Nanobody mutations against a putative Perkinsus steroid-binding protein

A helical tryptophan marked the site on the target, a putative membrane steroid-binding protein from Perkinsus. Both CDR1 and CDR3 of the starting nanobody reached it. All structures and outcomes here came from a predictive model rather than measurement, and real binding may differ.

Target: MYMGLKGKVYDVTKSPMLGVPGEHYAKIWAGKDCTVSMCLLSLKAEDANRTDWDAIQKEKPQYRKTLLSWVKHFHDKYPVVGYVEEYITDGRDLEAEDKQDWIEIEEIEKAKAAEKAAILEKNRKEAAAKKTAAK

Starting nanobody: QVQLQESGGGLVEAGGSLRLSCLGSGLGFGLIFAGWFRQAPGKEREFVASITGIEGNTNYADSVKGRFTISRDNAKNTVYLQMSSLKPEDTAVYYCAGFDRYLDDVWGQGTQVTVSS

The predicted pose of the binder on its target:
């Protein structure tokens, strides 16, 4: 089960969700460039294999953030087994783009950690307040 | 740590109906790409239905189209699977799963559905 994401091809066979044979994610994404689908969080077949991935990332800052979060997820969980040929043509500096991507991923991960910490603190305060009120 | 908890499974006669519920808590709140999967004994896990968290778009396995309906109540953080016209072939453990807002996989522990002839 192979999926393309931001110039790389990943083997997602071991994913308990993406690697499930037959019906849903495999029908949409198997052997396809899913970069635009992941930007948009779209399960539409028409969004798979789209090549306007640079333009889509620029439409909204959130689309790029979402894509880079998926890049982090795939990088951490699945082996790279190839490259998307369309990404390696046109004189792109893939090494420079990858370096910039990982700078931004680091900032996204810092923001997630801060948000998780704030959620946990708020939940602790609300739980303590409910204990006091129930007395 | 339980993030997703399925309920509503049980024994039902062929042609009957069940409604499965999947309650999210903690990081199971606000799932992206929420869905239902099932696994029968001796078989691989298979996809049943999915719903997006934002647009509410649904997708179904061909084997359940027209019989099963996935829905979501965001206020209750619950995903539902309404199953009707149940067949013995639908007998399986049903799992709720999705991606959380940090794009990590989240799975429930499963609920047994048994359809008798």
């Amino acid at each position: 089960m192979y999926m393309g994401l931001k110039g790389k091809v990943y083997d997602v066979t071991k994913s308990p969700m993406l690697g499930v044979p037959g019906e849903h994610y495999a029908k949409i994404w198997a052997g396809k460039d899913c970069t635009v689908s992941m930007c948009l969080l779209s399960l539409k077949a028409e969004d798979a294999n789209r090549t306007d991935w640079d333009a889509i990332q620029k439409e909204k800052p959130q689309y790029r953030k979402t894509l880079l979060s998926w890049v982090k997820h795939f990088h951490d969980k699945y082996p790279v087994v190839g490259y998307v040929e369309e990404y390696i043509t046109d004189g792109r500096d893939l090494e420079a783009e990858d370096k910039q991507d990982w700078i931004e991923i680091e900032e996204i991960e810092k923001a997630k950690a801060a948000e998780k910490a704030a959620i946990l603190e708020k939940n602790r305060k609300e739980a303590a307040a409910k204990k006091t009120a129930a007395k | 740590q339980v993030q997703l908890q399925e309920s509503g499974g049980g024994l039902v006669e062929a042609g009957g109906s069940l409604r499965l519920s999947c309650l999210g808590s903690g990081l199971g709140f606000g799932l992206i790409f929420a869905g239902w999967f099932r696994q029968a004994p001796g078989k691989e896990r298979e996809f049943v239905a999915s719903i997006t968290g934002i647009e509410g778009n649904t997708n179904y396995a061909d084997s359940v189209k027209g019989r099963f309906t996935i829905s979501r109540d965001n206020a209750k953080n619950t995903v539902y699977l309404q199953m009707s016209s149940l067949k013995p072939e639908d007998t399986a453990v049903y799992y709720c799963a999705g991606f959380d807002r940090y794009l990590d996989d989240v799975w429930g522990q499963g609920t047994q559905v048994t359809v008798s002839s």

Numbering ran sequentially along each chain, not by an antibody scheme. Each candidate was made by mutating the running best nanobody and was compared with it.

Candidate 1. Leu103Ile altered a CDR3 residue that lay against target Ser69 and Trp70, with its backbone hydrogen-bonded to His73. The candidate outperformed the start in silico and became the running best. Isoleucine kept these contacts and also nestled against His73, although binder Asp105 left target Met17. Branching nearer the backbone probably suited this helical surface.

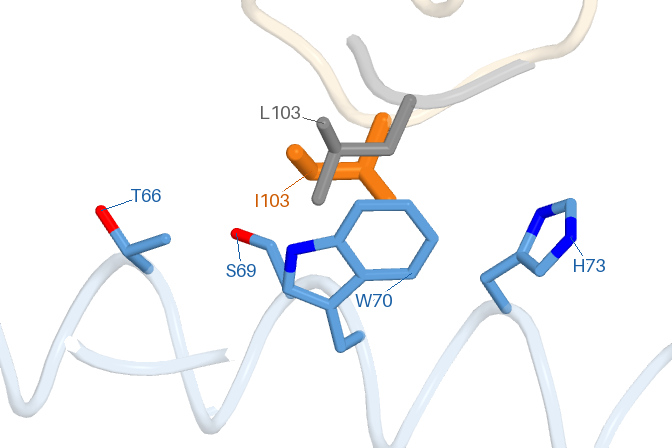
Leu103Ile with target Ser69, Trp70 and His73, showing the old side chain in gray, the new in orange and target residues in blue. Throughout, dashed lines are the polar contacts of just the one model drawn; only those that persist from model to model count as bonds in the text.

Candidate 2. Phe33His in CDR1 came with Gly98Ala in CDR3. Phe33 had touched target Trp29, Leu41, Leu43 and Trp70, while Gly98 grazed Met17. The pair was predicted to be damaging and was dropped. His33 retained only Leu43, Ala98 added nothing, and binder Asp104 lost its salt bridge to target Lys116. A polar ring may have suited the hydrophobic patch poorly, but neither mutation was tested alone.

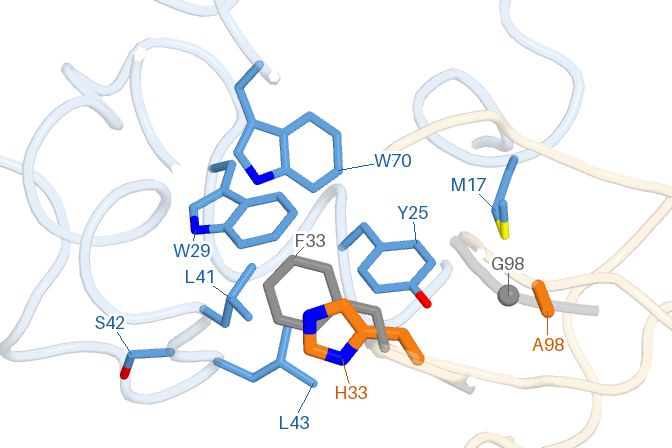
Phe33His and Gly98Ala with target Met17, Trp29, Leu41, Leu43 and Trp70.

Candidate 3. Arg101Gln replaced a CDR3 arginine that formed a salt bridge with target Glu115. It was predicted to be tolerated, without gain, and was not kept. Glutamine found no lasting partner, while binder Phe33 gained target Tyr25. The bridge apparently contributed little.

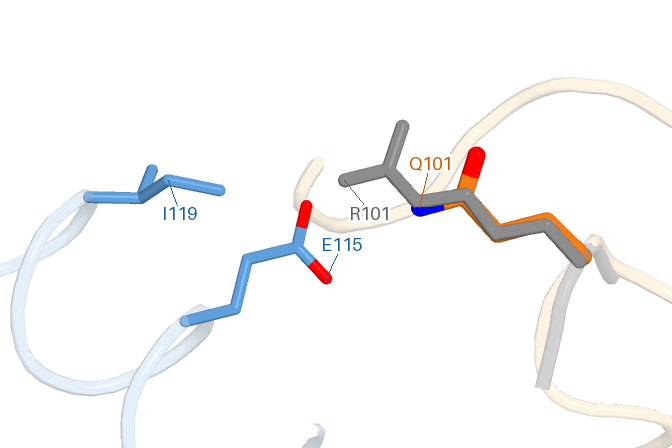
Arg101Gln with target Glu115 and Ile119.

Candidate 4. Thr52Ser in CDR2 accompanied Tyr102Gly in CDR3. Thr52 had touched target Leu43; Tyr102 had lain along Lys112, Glu115 and Lys116, hydrogen-bonding to Glu115. The candidate was inferior by the score. Ser52 still met Leu43, but Gly102 kept only a backbone hydrogen bond to Lys112, and binder Asp104 lost its bridge to Lys116. Removal of the ring was a plausible cause, though it was not isolated.

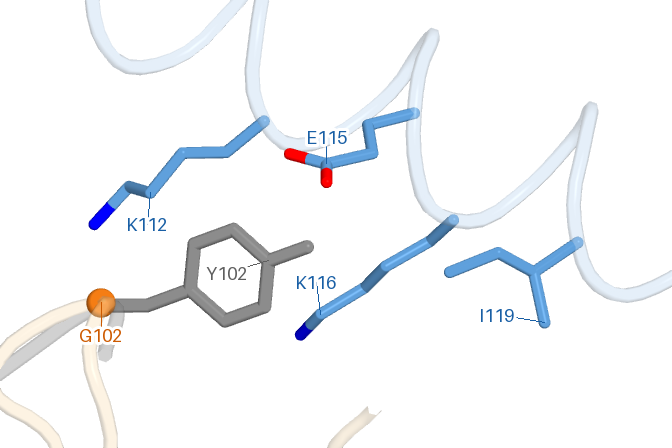
Tyr102Gly with target Lys112, Glu115 and Lys116.

Candidate 5. Ile103Glu put a charge where isoleucine had met target Ser69, Trp70 and His73. It underperformed in silico. Glutamate gained a salt bridge to target Lys112 and kept the backbone bond to His73, but lost the packing against that histidine. The bridge probably did not repay the cost of stripping water from a carboxylate beside Trp70.

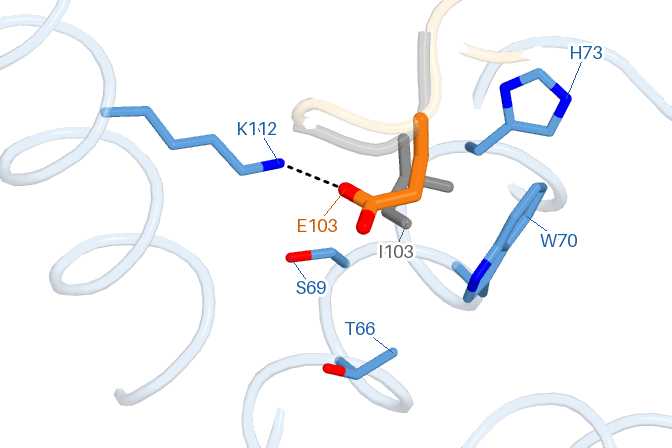
Ile103Glu with target Ser69, Trp70, His73 and Lys112.

Candidate 6. Asp105Ile changed a CDR3 residue that only brushed target Pro16 and His73. The result was about level by the score, and aspartate stayed. Isoleucine made fuller contact with both, but binder Phe37 lost target Val20 and binder Phe99 lost Leu18, among other shifts. Gains and losses may have cancelled.

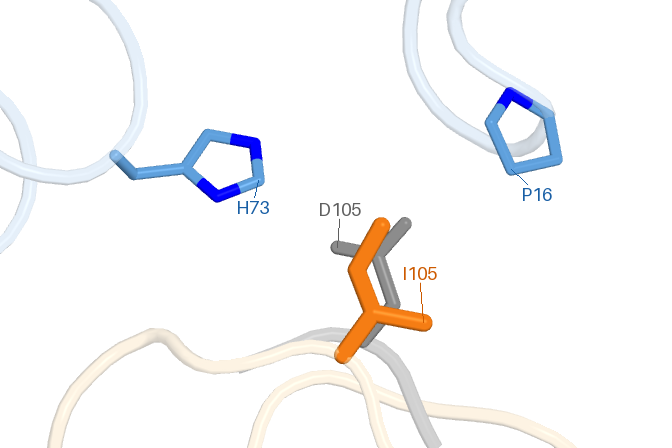
Asp105Ile with target Pro16 and His73.

Candidate 7. Ile103Trp enlarged the side chain facing target Ser69, Trp70 and His73. The mutation was predicted to be damaging. Tryptophan reached target Thr66 but gave up packing against His73, and binder Tyr102 lost its hydrogen bonds to Lys112 and Glu115. The extra bulk probably displaced its neighbor in the loop.

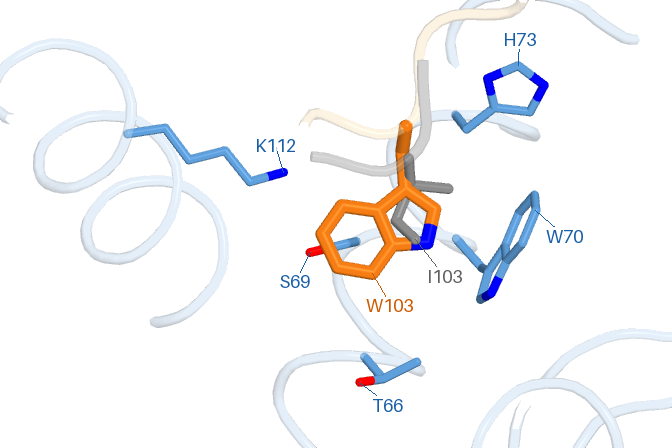
Ile103Trp with target Thr66, Ser69, Trp70 and His73.

Candidate 8. Thr52Ser was paired with Phe99Trp in CDR3. Thr52 had rested on target Leu43, and Phe99 on Met17, Leu18, Trp70 and His73. Superior by the score, this candidate became the running best. Ser52 kept Leu43, Trp99 exchanged His73 for Tyr25, and binder Asp105 regained target Met17. The larger ring may have filled the hydrophobic space better, although the gain belonged to the pair.

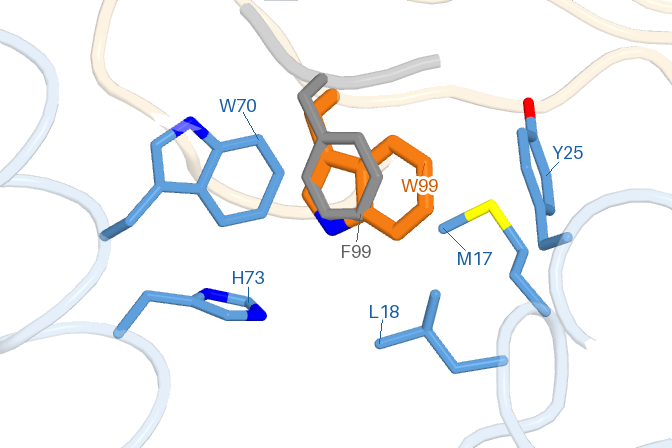
Phe99Trp with target Met17, Leu18, Tyr25, Trp70 and His73.

Candidate 9. Phe33Ser and Tyr102Gln replaced aromatic residues with smaller polar ones. Phe33 had contacted target Trp29, Leu41, Leu43 and Trp70, and Tyr102 had contacted Lys112, Glu115 and Lys116. The candidate underperformed by a wide margin in silico. The model could not place the nanobody reliably, so no new contacts could be read. Losing both rings presumably removed support from separate parts of the site.

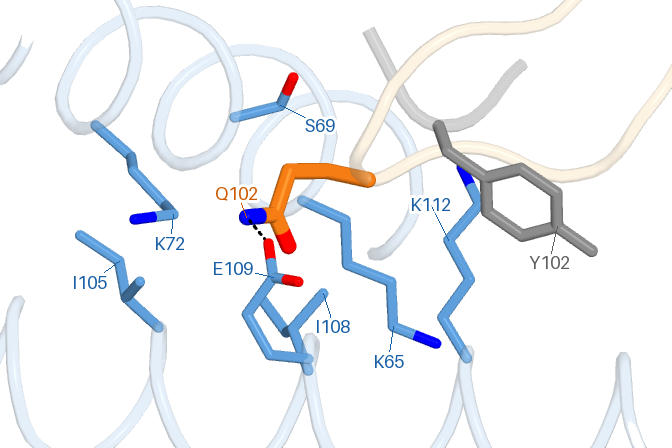
Tyr102Gln with target Ser69, Lys72, Ile108, Glu109 and Lys112.

Candidate 10. Asn57Glu altered a CDR2 residue at the fringe of target Leu43 and Lys44. It was predicted to be tolerated but was not carried forward. Glutamate settled against both without forming a salt bridge, and binder Trp99 gained a hydrogen bond to target His73. These additions seemed to matter little.

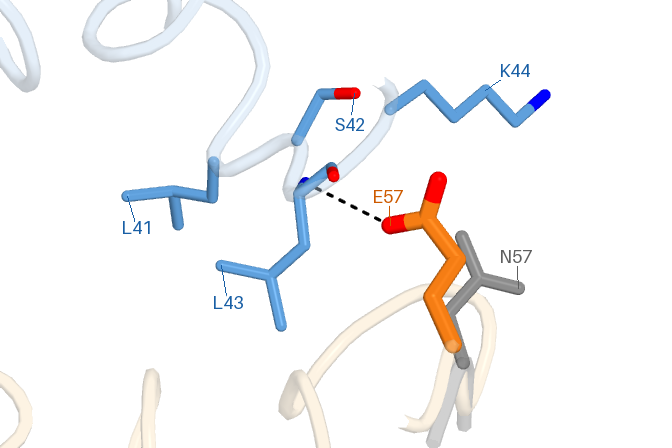
Asn57Glu with target Leu43 and Lys44.

Candidate 11. Phe33Leu put a smaller aliphatic group in place of the ring touching target Trp29, Leu41, Leu43 and Trp70. The mutation was predicted to be advantageous and joined the running best. Leucine kept all but Trp29. Binder Asp105 gained target His73, while binder Ile32 and Ile54 lost Trp70 and Leu41, respectively. The contacts did not clearly explain the gain; leucine may have fitted more easily while remaining hydrophobic.

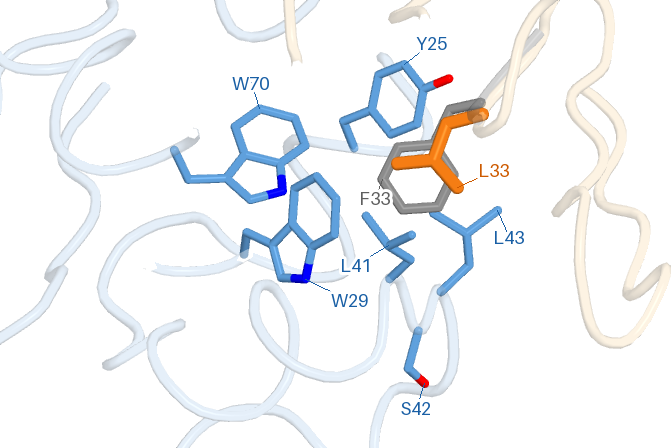
Phe33Leu with target Trp29, Leu41, Leu43 and Trp70.

Candidate 12. Phe29Val shrank a CDR1 residue that had no persistent contact with the target. By the score, the candidate was inferior. Valine had no partner either, but binder Leu33 lost target Leu41 and Trp70. Phe29 may therefore have supported the shape of CDR1 from within.

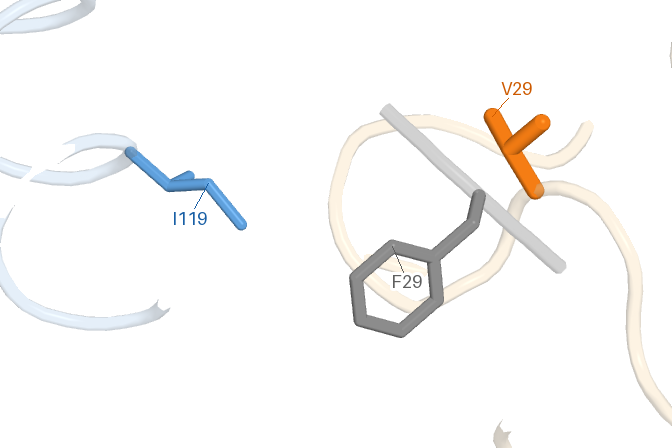
Phe29Val with target Ile119.

Candidate 13. Trp99Tyr and Asp104Asn both lay in CDR3. Trp99 had touched target Met17, Leu18, Tyr25 and Trp70, and Asp104 had formed a salt bridge with Lys116. Together they underperformed in silico. Tyr99 retained only Met17 and Trp70, Asn104 merely skimmed Lys116, and binder Leu33 lost target Leu41. The smaller ring, the missing charge or both could have been responsible.

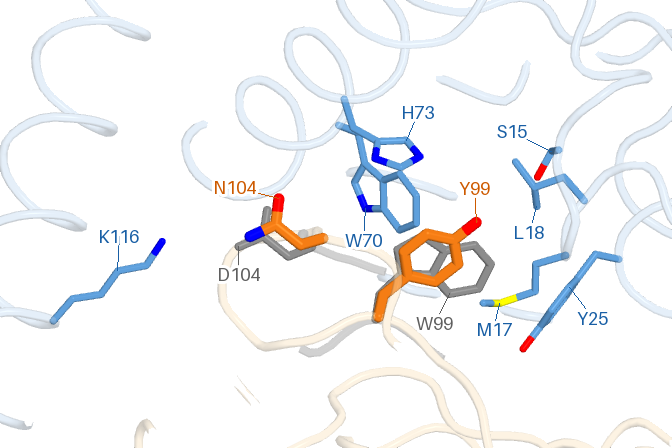
Trp99Tyr and Asp104Asn with target Met17, Leu18, Tyr25, Trp70 and Lys116.

Candidate 14. Asn59Met in CDR2 came with the reversion Ile103Leu. Asn59 had leaned on target His24, and Ile103 on Ser69, Trp70 and His73. The combination was predicted to be damaging. Met59 kept His24, but Leu103 lost the packing against His73, and binder Leu33 lost target Leu41 and Trp70. This agreed with the preference for isoleucine in candidate 1, although methionine might have contributed.

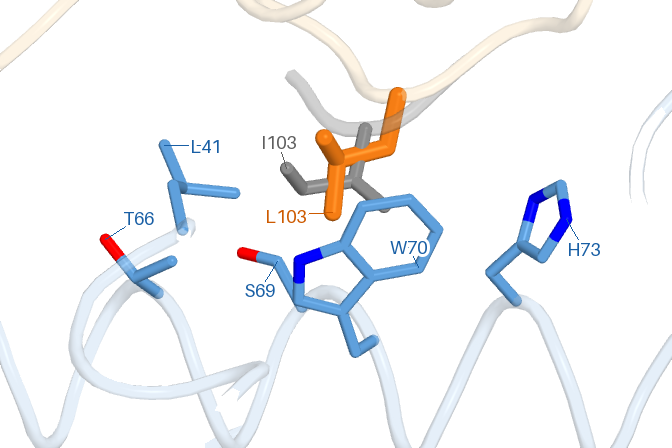
Ile103Leu with target Ser69, Trp70 and His73.

Candidate 15. Asn57Glu was tried on the newer running best, where asparagine lay against target Lys44. The candidate performed about equally in silico and was not kept. Glutamate held that contact and added a hydrogen bond to the backbone of target Leu43. Again no salt bridge formed, which may explain why the charge brought no benefit.

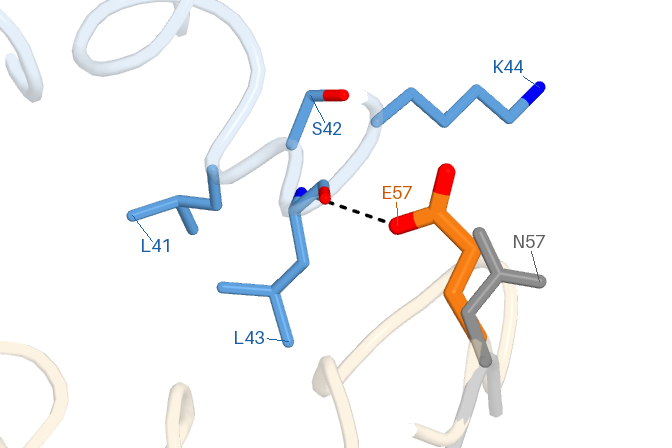
Asn57Glu with target Leu41, Ser42, Leu43 and Lys44.

The best design overall was candidate 11, carrying Phe33Leu, Thr52Ser, Phe99Trp and Leu103Ile. It was far superior to the start by the score, and its interface was predicted with moderate confidence.

Final nanobody: QVQLQESGGGLVEAGGSLRLSCLGSGLGFGLILAGWFRQAPGKEREFVASISGIEGNTNYADSVKGRFTISRDNAKNTVYLQMSSLKPEDTAVYYCAGWDRYIDDVWGQGTQVTVSS

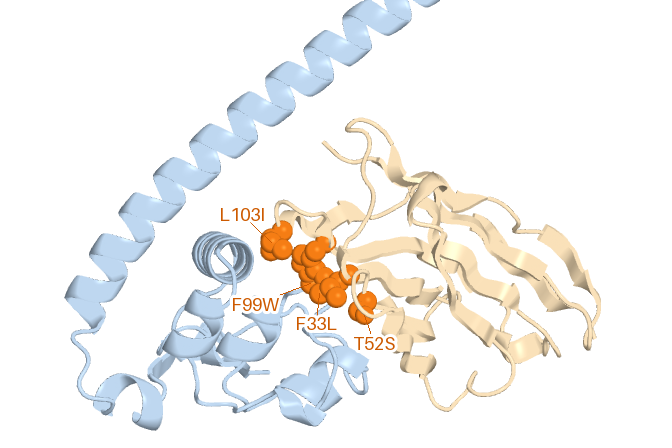
The final complex, with the target in pale blue, the binder in pale orange and side chains that differ from the start as orange spheres.

The predictions favored well-fitted hydrophobic side chains around target Trp70. On the binder, that meant leucine at 33, also meeting target Leu41 and Leu43, and isoleucine at 103, against Ser69 and His73. Tryptophan at 99, introduced alongside Ser52, extended the cluster to target Met17, Leu18 and Tyr25. Along the helix bearing target Lys112, Glu115 and Lys116, the favored designs kept binder Tyr102 and the negative charge of Asp104, though each was changed only together with another position.

The predictions disfavored glutamate or tryptophan at binder position 103, valine in place of Phe29, and the combinations that made position 33 polar or removed the ring at 102. The mutations tried at 57, 101 and 105 made little difference, so an added contact or a lost salt bridge did not by itself signal a change in predicted binding.